# Reading the interface between a minibinder and a multicopper oxidase

The target is the multicopper oxidase mco from Pseudomonadota: MPERLRRIDPLPKASVTRRVVFSEDMANPAAMFLINGKTFDMDRMDFTGQVGAVEEWEIDNQADMDHPFHLHGTQFQVTERHDGKGWRAEPYLAWRDVVNVPPGQKVRLRFRQDMPGPRMFHCHILEHEDAGMMGTLDVRA

The starting binder is a 64-residue miniprotein with two helices: DELEILMKIIIKLFRMIRYLYKILAGGGLSEKEVKKIKKEIRKLKKEYNKYTEEYYKLYEKIYQ

Modelled complex:
Amino acid sequence: MPERLRRIDPLPKASVTRRVVFSEDMANPAAMFLINGKTFDMDRMDFTGQVGAVEEWEIDNQADMDHPFHLHGTQFQVTERHDGKGWRAEPYLAWRDVVNVPPGQKVRLRFRQDMPGPRMFHCHILEHEDAGMMGTLDVRA
Amino acid sequence: DELEILMKIIIKLFRMIRYLYKILAGGGLSEKEVKKIKKEIRKLKKEYNKYTEEYYKLYEKIYQ
Repeated sequence: MPERLRRIDPLPKASVTRRVVFSEDMANPAAMFLINGKTFDMDRMDFTGQVGAVEEWEIDNQADMDHPFHLHGTQFQVTERHDGKGWRAEPYLAWRDVVNVPPGQKVRLRFRQDMPGPRMFHCHILEHEDAGMMGTLDVRA
Repeated sequence: DELEILMKIIIKLFRMIRYLYKILAGGGLSEKEVKKIKKEIRKLKKEYNKYTEEYYKLYEKIYQ
């Protein structure tokens, strides 16, 4: 059980909400894992955000494999989890850079980016990232 | 350490799964052969999910 050595202030209500859907395409084994129905494209900015804005993302794992979600550039707070039957509040706040999302489950998380630039988000399993389960958030000043 | 061992297992399971999907994508298999490979994929995915859940449970204890 984690020890709470510091108070963690909750991020305020998000001004931007987004949905990130994990799925798979078995017809293409070299890029079989998808985010919002798309394989990674280095020339595409999947989302555009603003420095300092609080965003809430819903990570929806529609695949039949566990996919841990990872975000670059900042840490996030997980606020809720959906186990397939209903939403439950996360029992305590923590700053995380990764959260596992089992098949058929969802996670809500909040973050704020403090620096401009492209920020990658992807499945934390390196082989799944290599198979195209990655996207880019473009953070603008 | 234990996280390294678990991740090696997870990666090995994924590589076996991807290899079987490559075989399916290559065609030229009987319906019986396809069914057998899909059953094996389901077994491997079950193991992958088990070890991935174990990995991130331990990861959270260490880093969260």

The binder's first helix lies against target residues including M26, F33, I125 and E127. Its second runs from the target's acidic D64–D66 loop, past P68, V98 and H124, to R96. All structures and binding effects here are inferred by computation, not observed in experiments.

Each mutant is built from the running best and compared with it. Swaps always refer to the binder, and target residues are marked as such.

## Around target H128 and D66

What happens with F14->Y and E53->R? The prediction is about level, so the start remains the running best. Y14 keeps the ring's contacts with target F33, E127 and H128. R53 replaces a like-charge pairing with a salt bridge to target D66, attractive chemistry that brings no net gain in this combination.

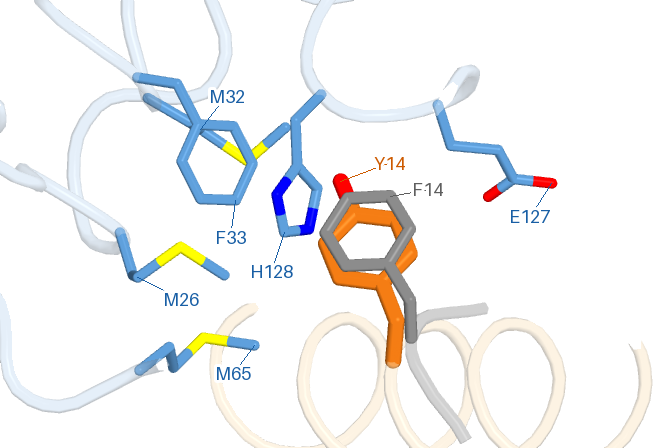
F14->Y, with the old side chain gray, the new one orange, and target residues including F33, E127 and H128 blue. Throughout, dashed lines are the polar contacts of just the one model drawn; the text goes by what most predictions agree on, which may be fewer bonds.

How do Y48->H and T52->H fare? This mutant underperforms badly in silico. Y48 had rested against target M65, D66 and H128 and hydrogen-bonded to the D66 backbone, while T52 also touched target D66. The mutant cannot be placed reliably, perhaps because histidines fit this closely packed spot poorly.

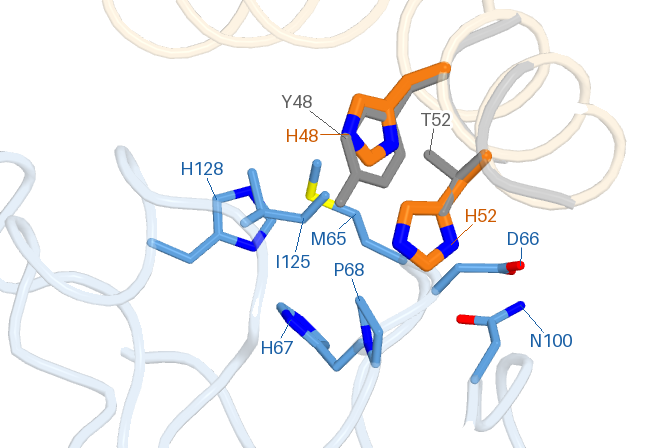
Y48->H and T52->H laid onto the earlier design's pose, near target M65, D66 and H128.

What about F14->Y with E53->H and Q64->N? Predicted affinity is lower. Y14 keeps the same neighbours, but H53 only grazes target D66 and N100, and the shorter N64 loses the hydrogen bond to target R96. Binder R15 also stops packing against target E127.

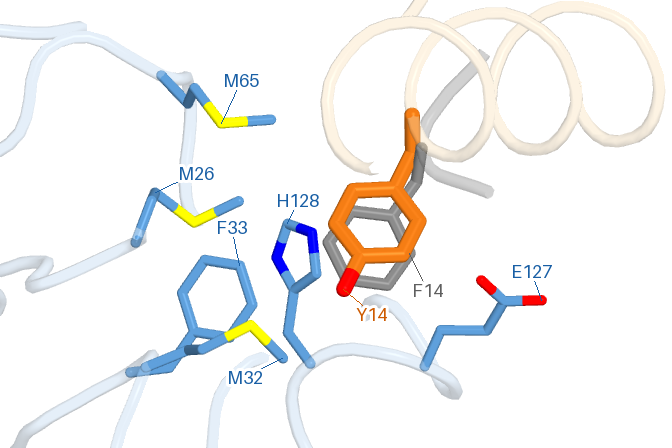
F14->Y among target F33, M65, E127 and H128.

Where do K22->S and E53->R lead? They come out ahead in the prediction, and both enter the running best. S22 gives up contact with target P29, while R53 forms its salt bridge to target D66. Replacing repulsion with attraction plausibly helps, although the same swap gave no gain alongside F14->Y, so it cannot take sole credit.

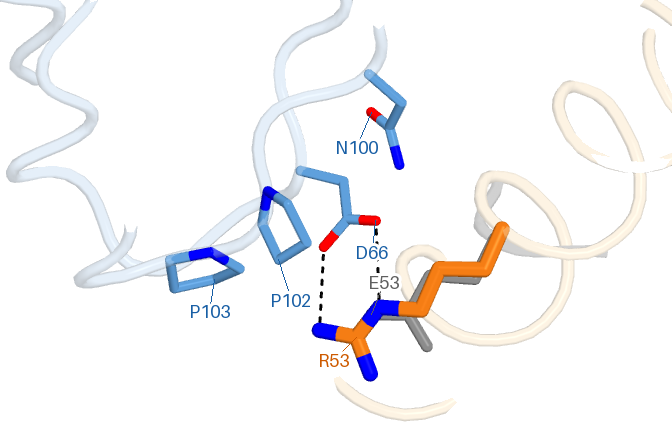
E53->R beside target D66, N100, P102 and P103.

## The flanks at target M26 and R96

What do I17->M and Y21->H do? They are predicted to impair binding. M17 settles against target M65, which I17 only brushed, and H21 still meets target M26. The smaller, more polar ring may cover that methionine less well, but the contacts leave the cause open.

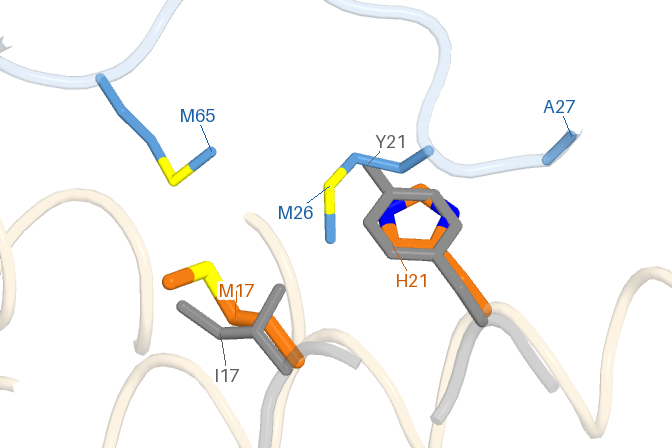
Y21->H and I17->M with target M26, A27 and M65.

Does combining L44->N, E60->D and Q64->N change anything? The prediction hardly moves, and the running best stays. Position 44 has no lasting target contact before or after. D60 preserves the salt bridge to target R96, and N64 still touches that arginine, though without the hydrogen bond.

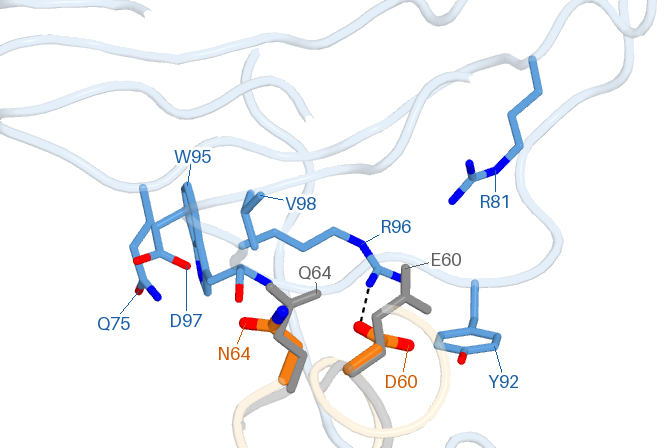
Q64->N and E60->D near target W95, R96 and D97.

What follows from I17->L and E60->Y? Predicted affinity is much lower. Position 17 stays marginal. Y60 lies against target R96 and V98 and hydrogen-bonds to the backbone of target V98 and N100, but the salt bridge is gone, and binder M7 leaves target I125. The charge pair may be worth more than the new contacts.

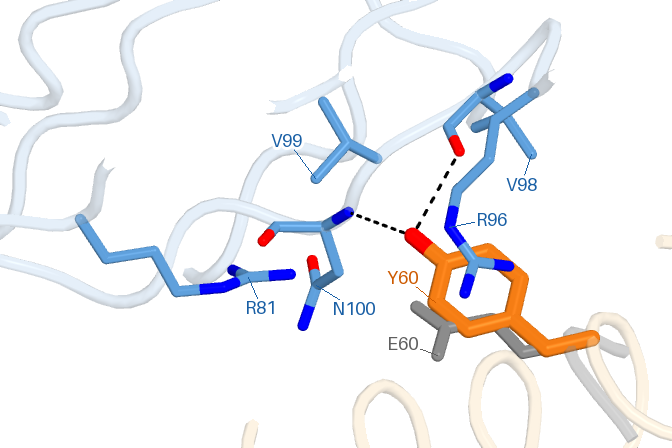
E60->Y alongside target R96, V98 and N100.

And F14->Y with just Q64->N? The pair comes out behind in the prediction. Y14 retains the ring's partners, whereas N64 loses the hydrogen bond to target R96 and only skims it and target W95. That loss might contribute, though another mutant has tolerated it.

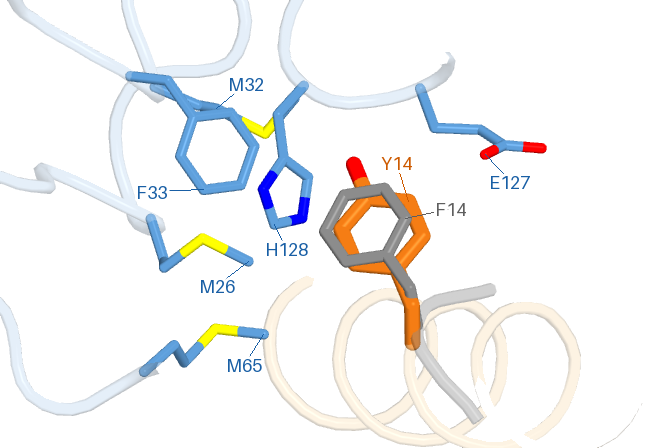
F14->Y with target M26, F33, E127 and H128.

How does the binder take R15->K, Y21->Q and K45->S? It falls far behind in the prediction, with no dependable placement on the target. R15 and K45 had formed salt bridges with target E127 and D64 respectively, and Y21 had covered target M26. Disturbing these separate footholds together may be too much.

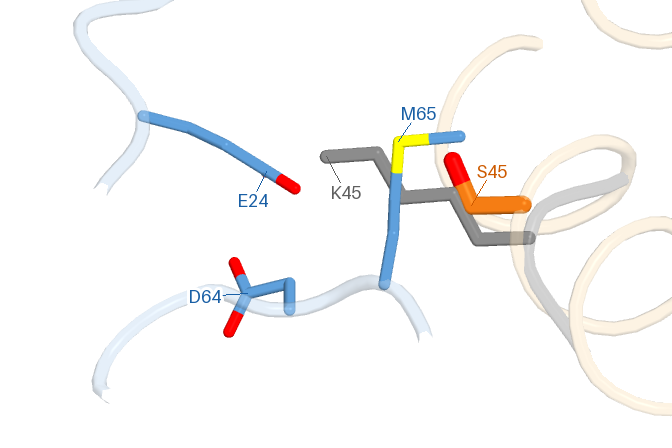
K45->S near target E24, D64 and M65.

What comes of I17->V, A25->V and Q64->N? This mutant outperforms the running best in silico and replaces it. V25 reaches target A27, where alanine had no stable contact. V17 only brushes target M26, and N64 trades its hydrogen bond for glancing contact with target A94, W95 and R96. The added nonpolar packing at 25 is a plausible cause, though it is not isolated.

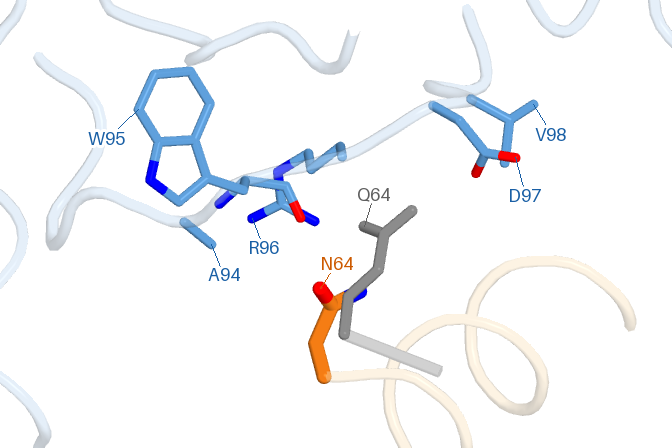
Q64->N beside target A94, W95 and R96.

## From target D66 to H124

What is the effect of F14->V, N49->E and R53->E? They are predicted to impair binding severely, and the bound position becomes uncertain. Valine lacks the ring that spanned target M26, F33, M65, E127 and H128. N49 had hydrogen-bonded to the backbone of target D64 and D66, and R53 had paired with the latter. That acidic loop probably repels the new glutamates.

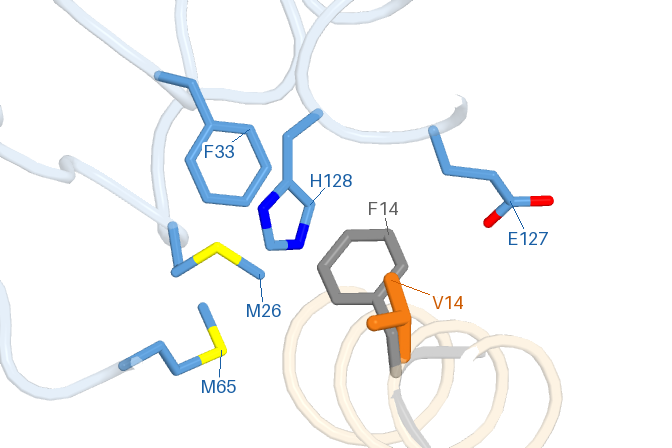
F14->V laid onto the earlier design's pose, among target M26, F33, M65 and H128.

How about N49->Q and Y56->M? The mutant underperforms by a wide margin in silico. The longer Q49 loses the backbone hydrogen bonds and scarcely meets target D66. M56 keeps contact with target P68, V98 and N100 but loses the hydrogen bond to target H124. New contacts, including a bond from binder Y55 to that histidine, do not compensate, suggesting that exact geometry matters.

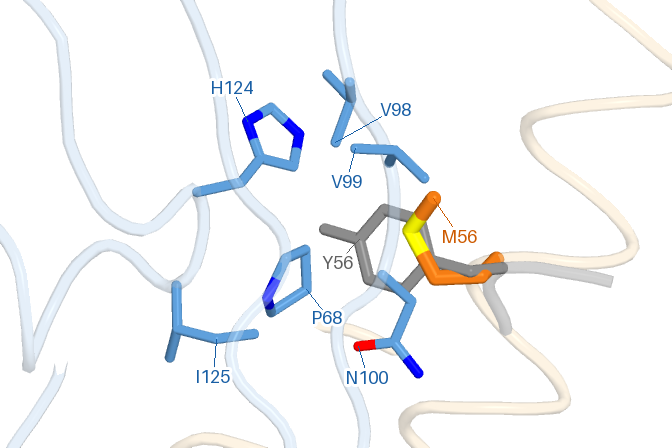
Y56->M with target P68, V98, N100 and H124.

Where do R18->Y and Y56->S leave the design? It lands far behind in the prediction. Y18 touches target M32 just as arginine did, but the small S56 keeps only target N100, abandoning target P68, V98 and H124. Losing the ring at 56 is the likelier cause, though packing also shifts elsewhere, with binder F14 leaving target M26 and M65.

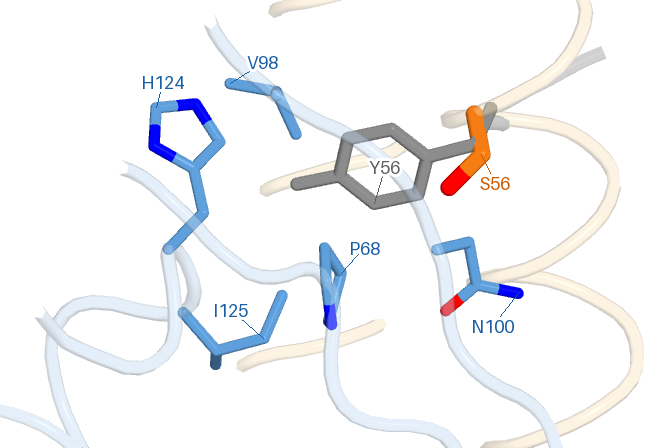
Y56->S near target P68, V98, N100 and H124.

What if the swaps are I11->D, V25->A and R53->Q? Predicted affinity is lower. D11 brings a negative charge near target E127, A25 lets go of target A27, and Q53 holds target D66 by a hydrogen bond in place of a salt bridge. Binder M7 also loses target I125. Any of these could contribute.

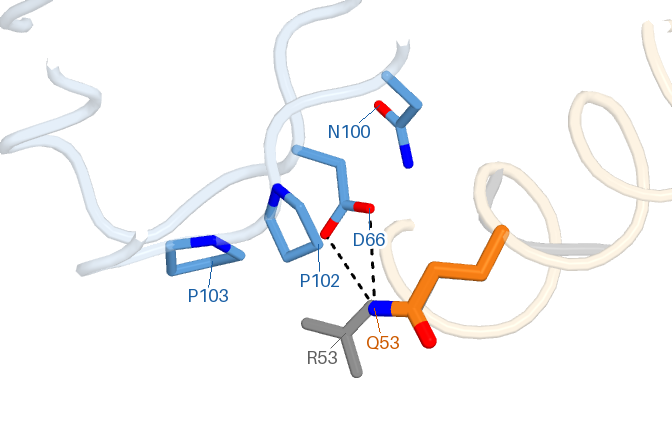
R53->Q beside target D66, N100 and P103.

How do N49->K and R53->I compare with the running best? They underperform heavily in silico, yielding no trustworthy bound arrangement. Lysine might seem suited to an acidic loop, but it replaces the amide that bonded to the target backbone, and isoleucine cannot form a salt bridge with target D66. Positive charge nearby is apparently no substitute.

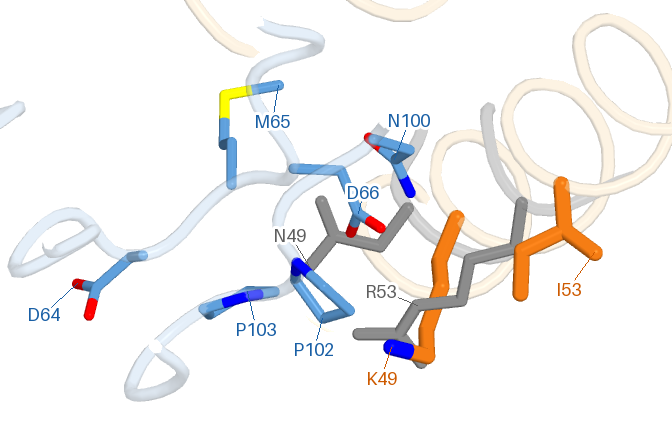
N49->K and R53->I laid onto the earlier design's pose, by target D64, M65 and D66.

## Beside target E127 and R96

What does pairing F14->Y with E60->D do? It is predicted to improve binding, and both swaps join the running best. Y14 keeps the ring's partners except target M65, and D60 retains the salt bridge to target R96. Binder V17 now packs against target M26, and binder N49 against target P103. Both swaps appeared earlier in mutants that gained nothing, so their value seems to depend on context.

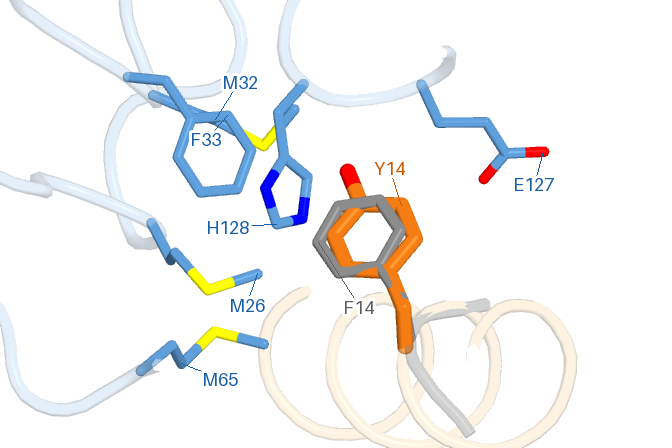
F14->Y amid target M26, F33, E127 and H128.

What happens with I11->L, L13->N and K39->R? Predicted affinity is higher, and all three are kept. L11 rests against target E127, which isoleucine hardly reached, while positions 13 and 39 still make no sustained target contact. Binder Y14 shifts from target M26 to M65, and the contacts just gained by binder V17 and N49 fade. Leucine's reach may explain the gain, but indirect effects remain possible.

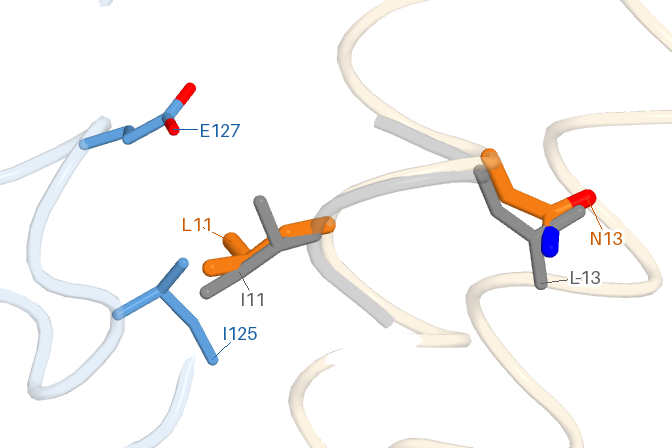
I11->L and L13->N with target I125 and E127.

## The whole interface

The overall best carries I11->L, L13->N, F14->Y, I17->V, K22->S, A25->V, K39->R, E53->R, E60->D and Q64->N. It comes out far ahead of the start in the prediction, with a confidently modelled interface.

Its sequence is: DELEILMKIILKNYRMVRYLYSILVGGGLSEKEVKKIKREIRKLKKEYNKYTREYYKLYDKIYN

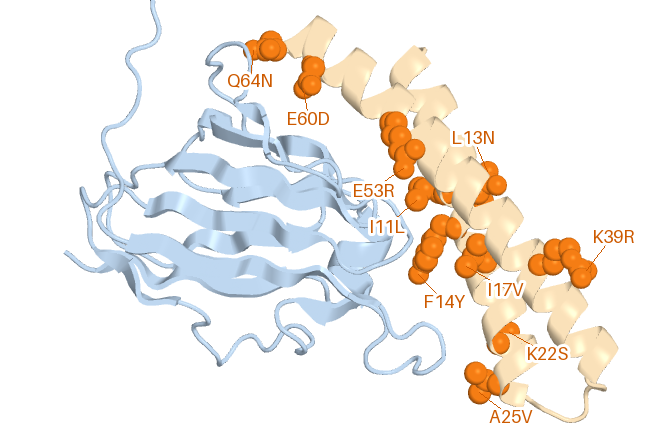
The final complex, with the target pale blue, the binder pale orange and side chains that differ from the start as orange spheres.

On the binder's second helix, the predictions favor Y48 and N49 for bonding to the backbone of the target's acidic loop, flanked by positive K45 and R53. They also favor tyrosine at 56, covering target P68 and V98 while bonding to target H124, and an acid at 60 facing target R96.

On the first helix, they favor an aromatic ring at 14, R15 opposite target E127, and packing from L11, Y21 and V25. Because the swaps came in groups, these preferences are inferences. Mutants fare worse in the predictions when they place acids beside target D66 or E127, shrink the interface's aromatic rings, replace N49 or give up the salt bridges.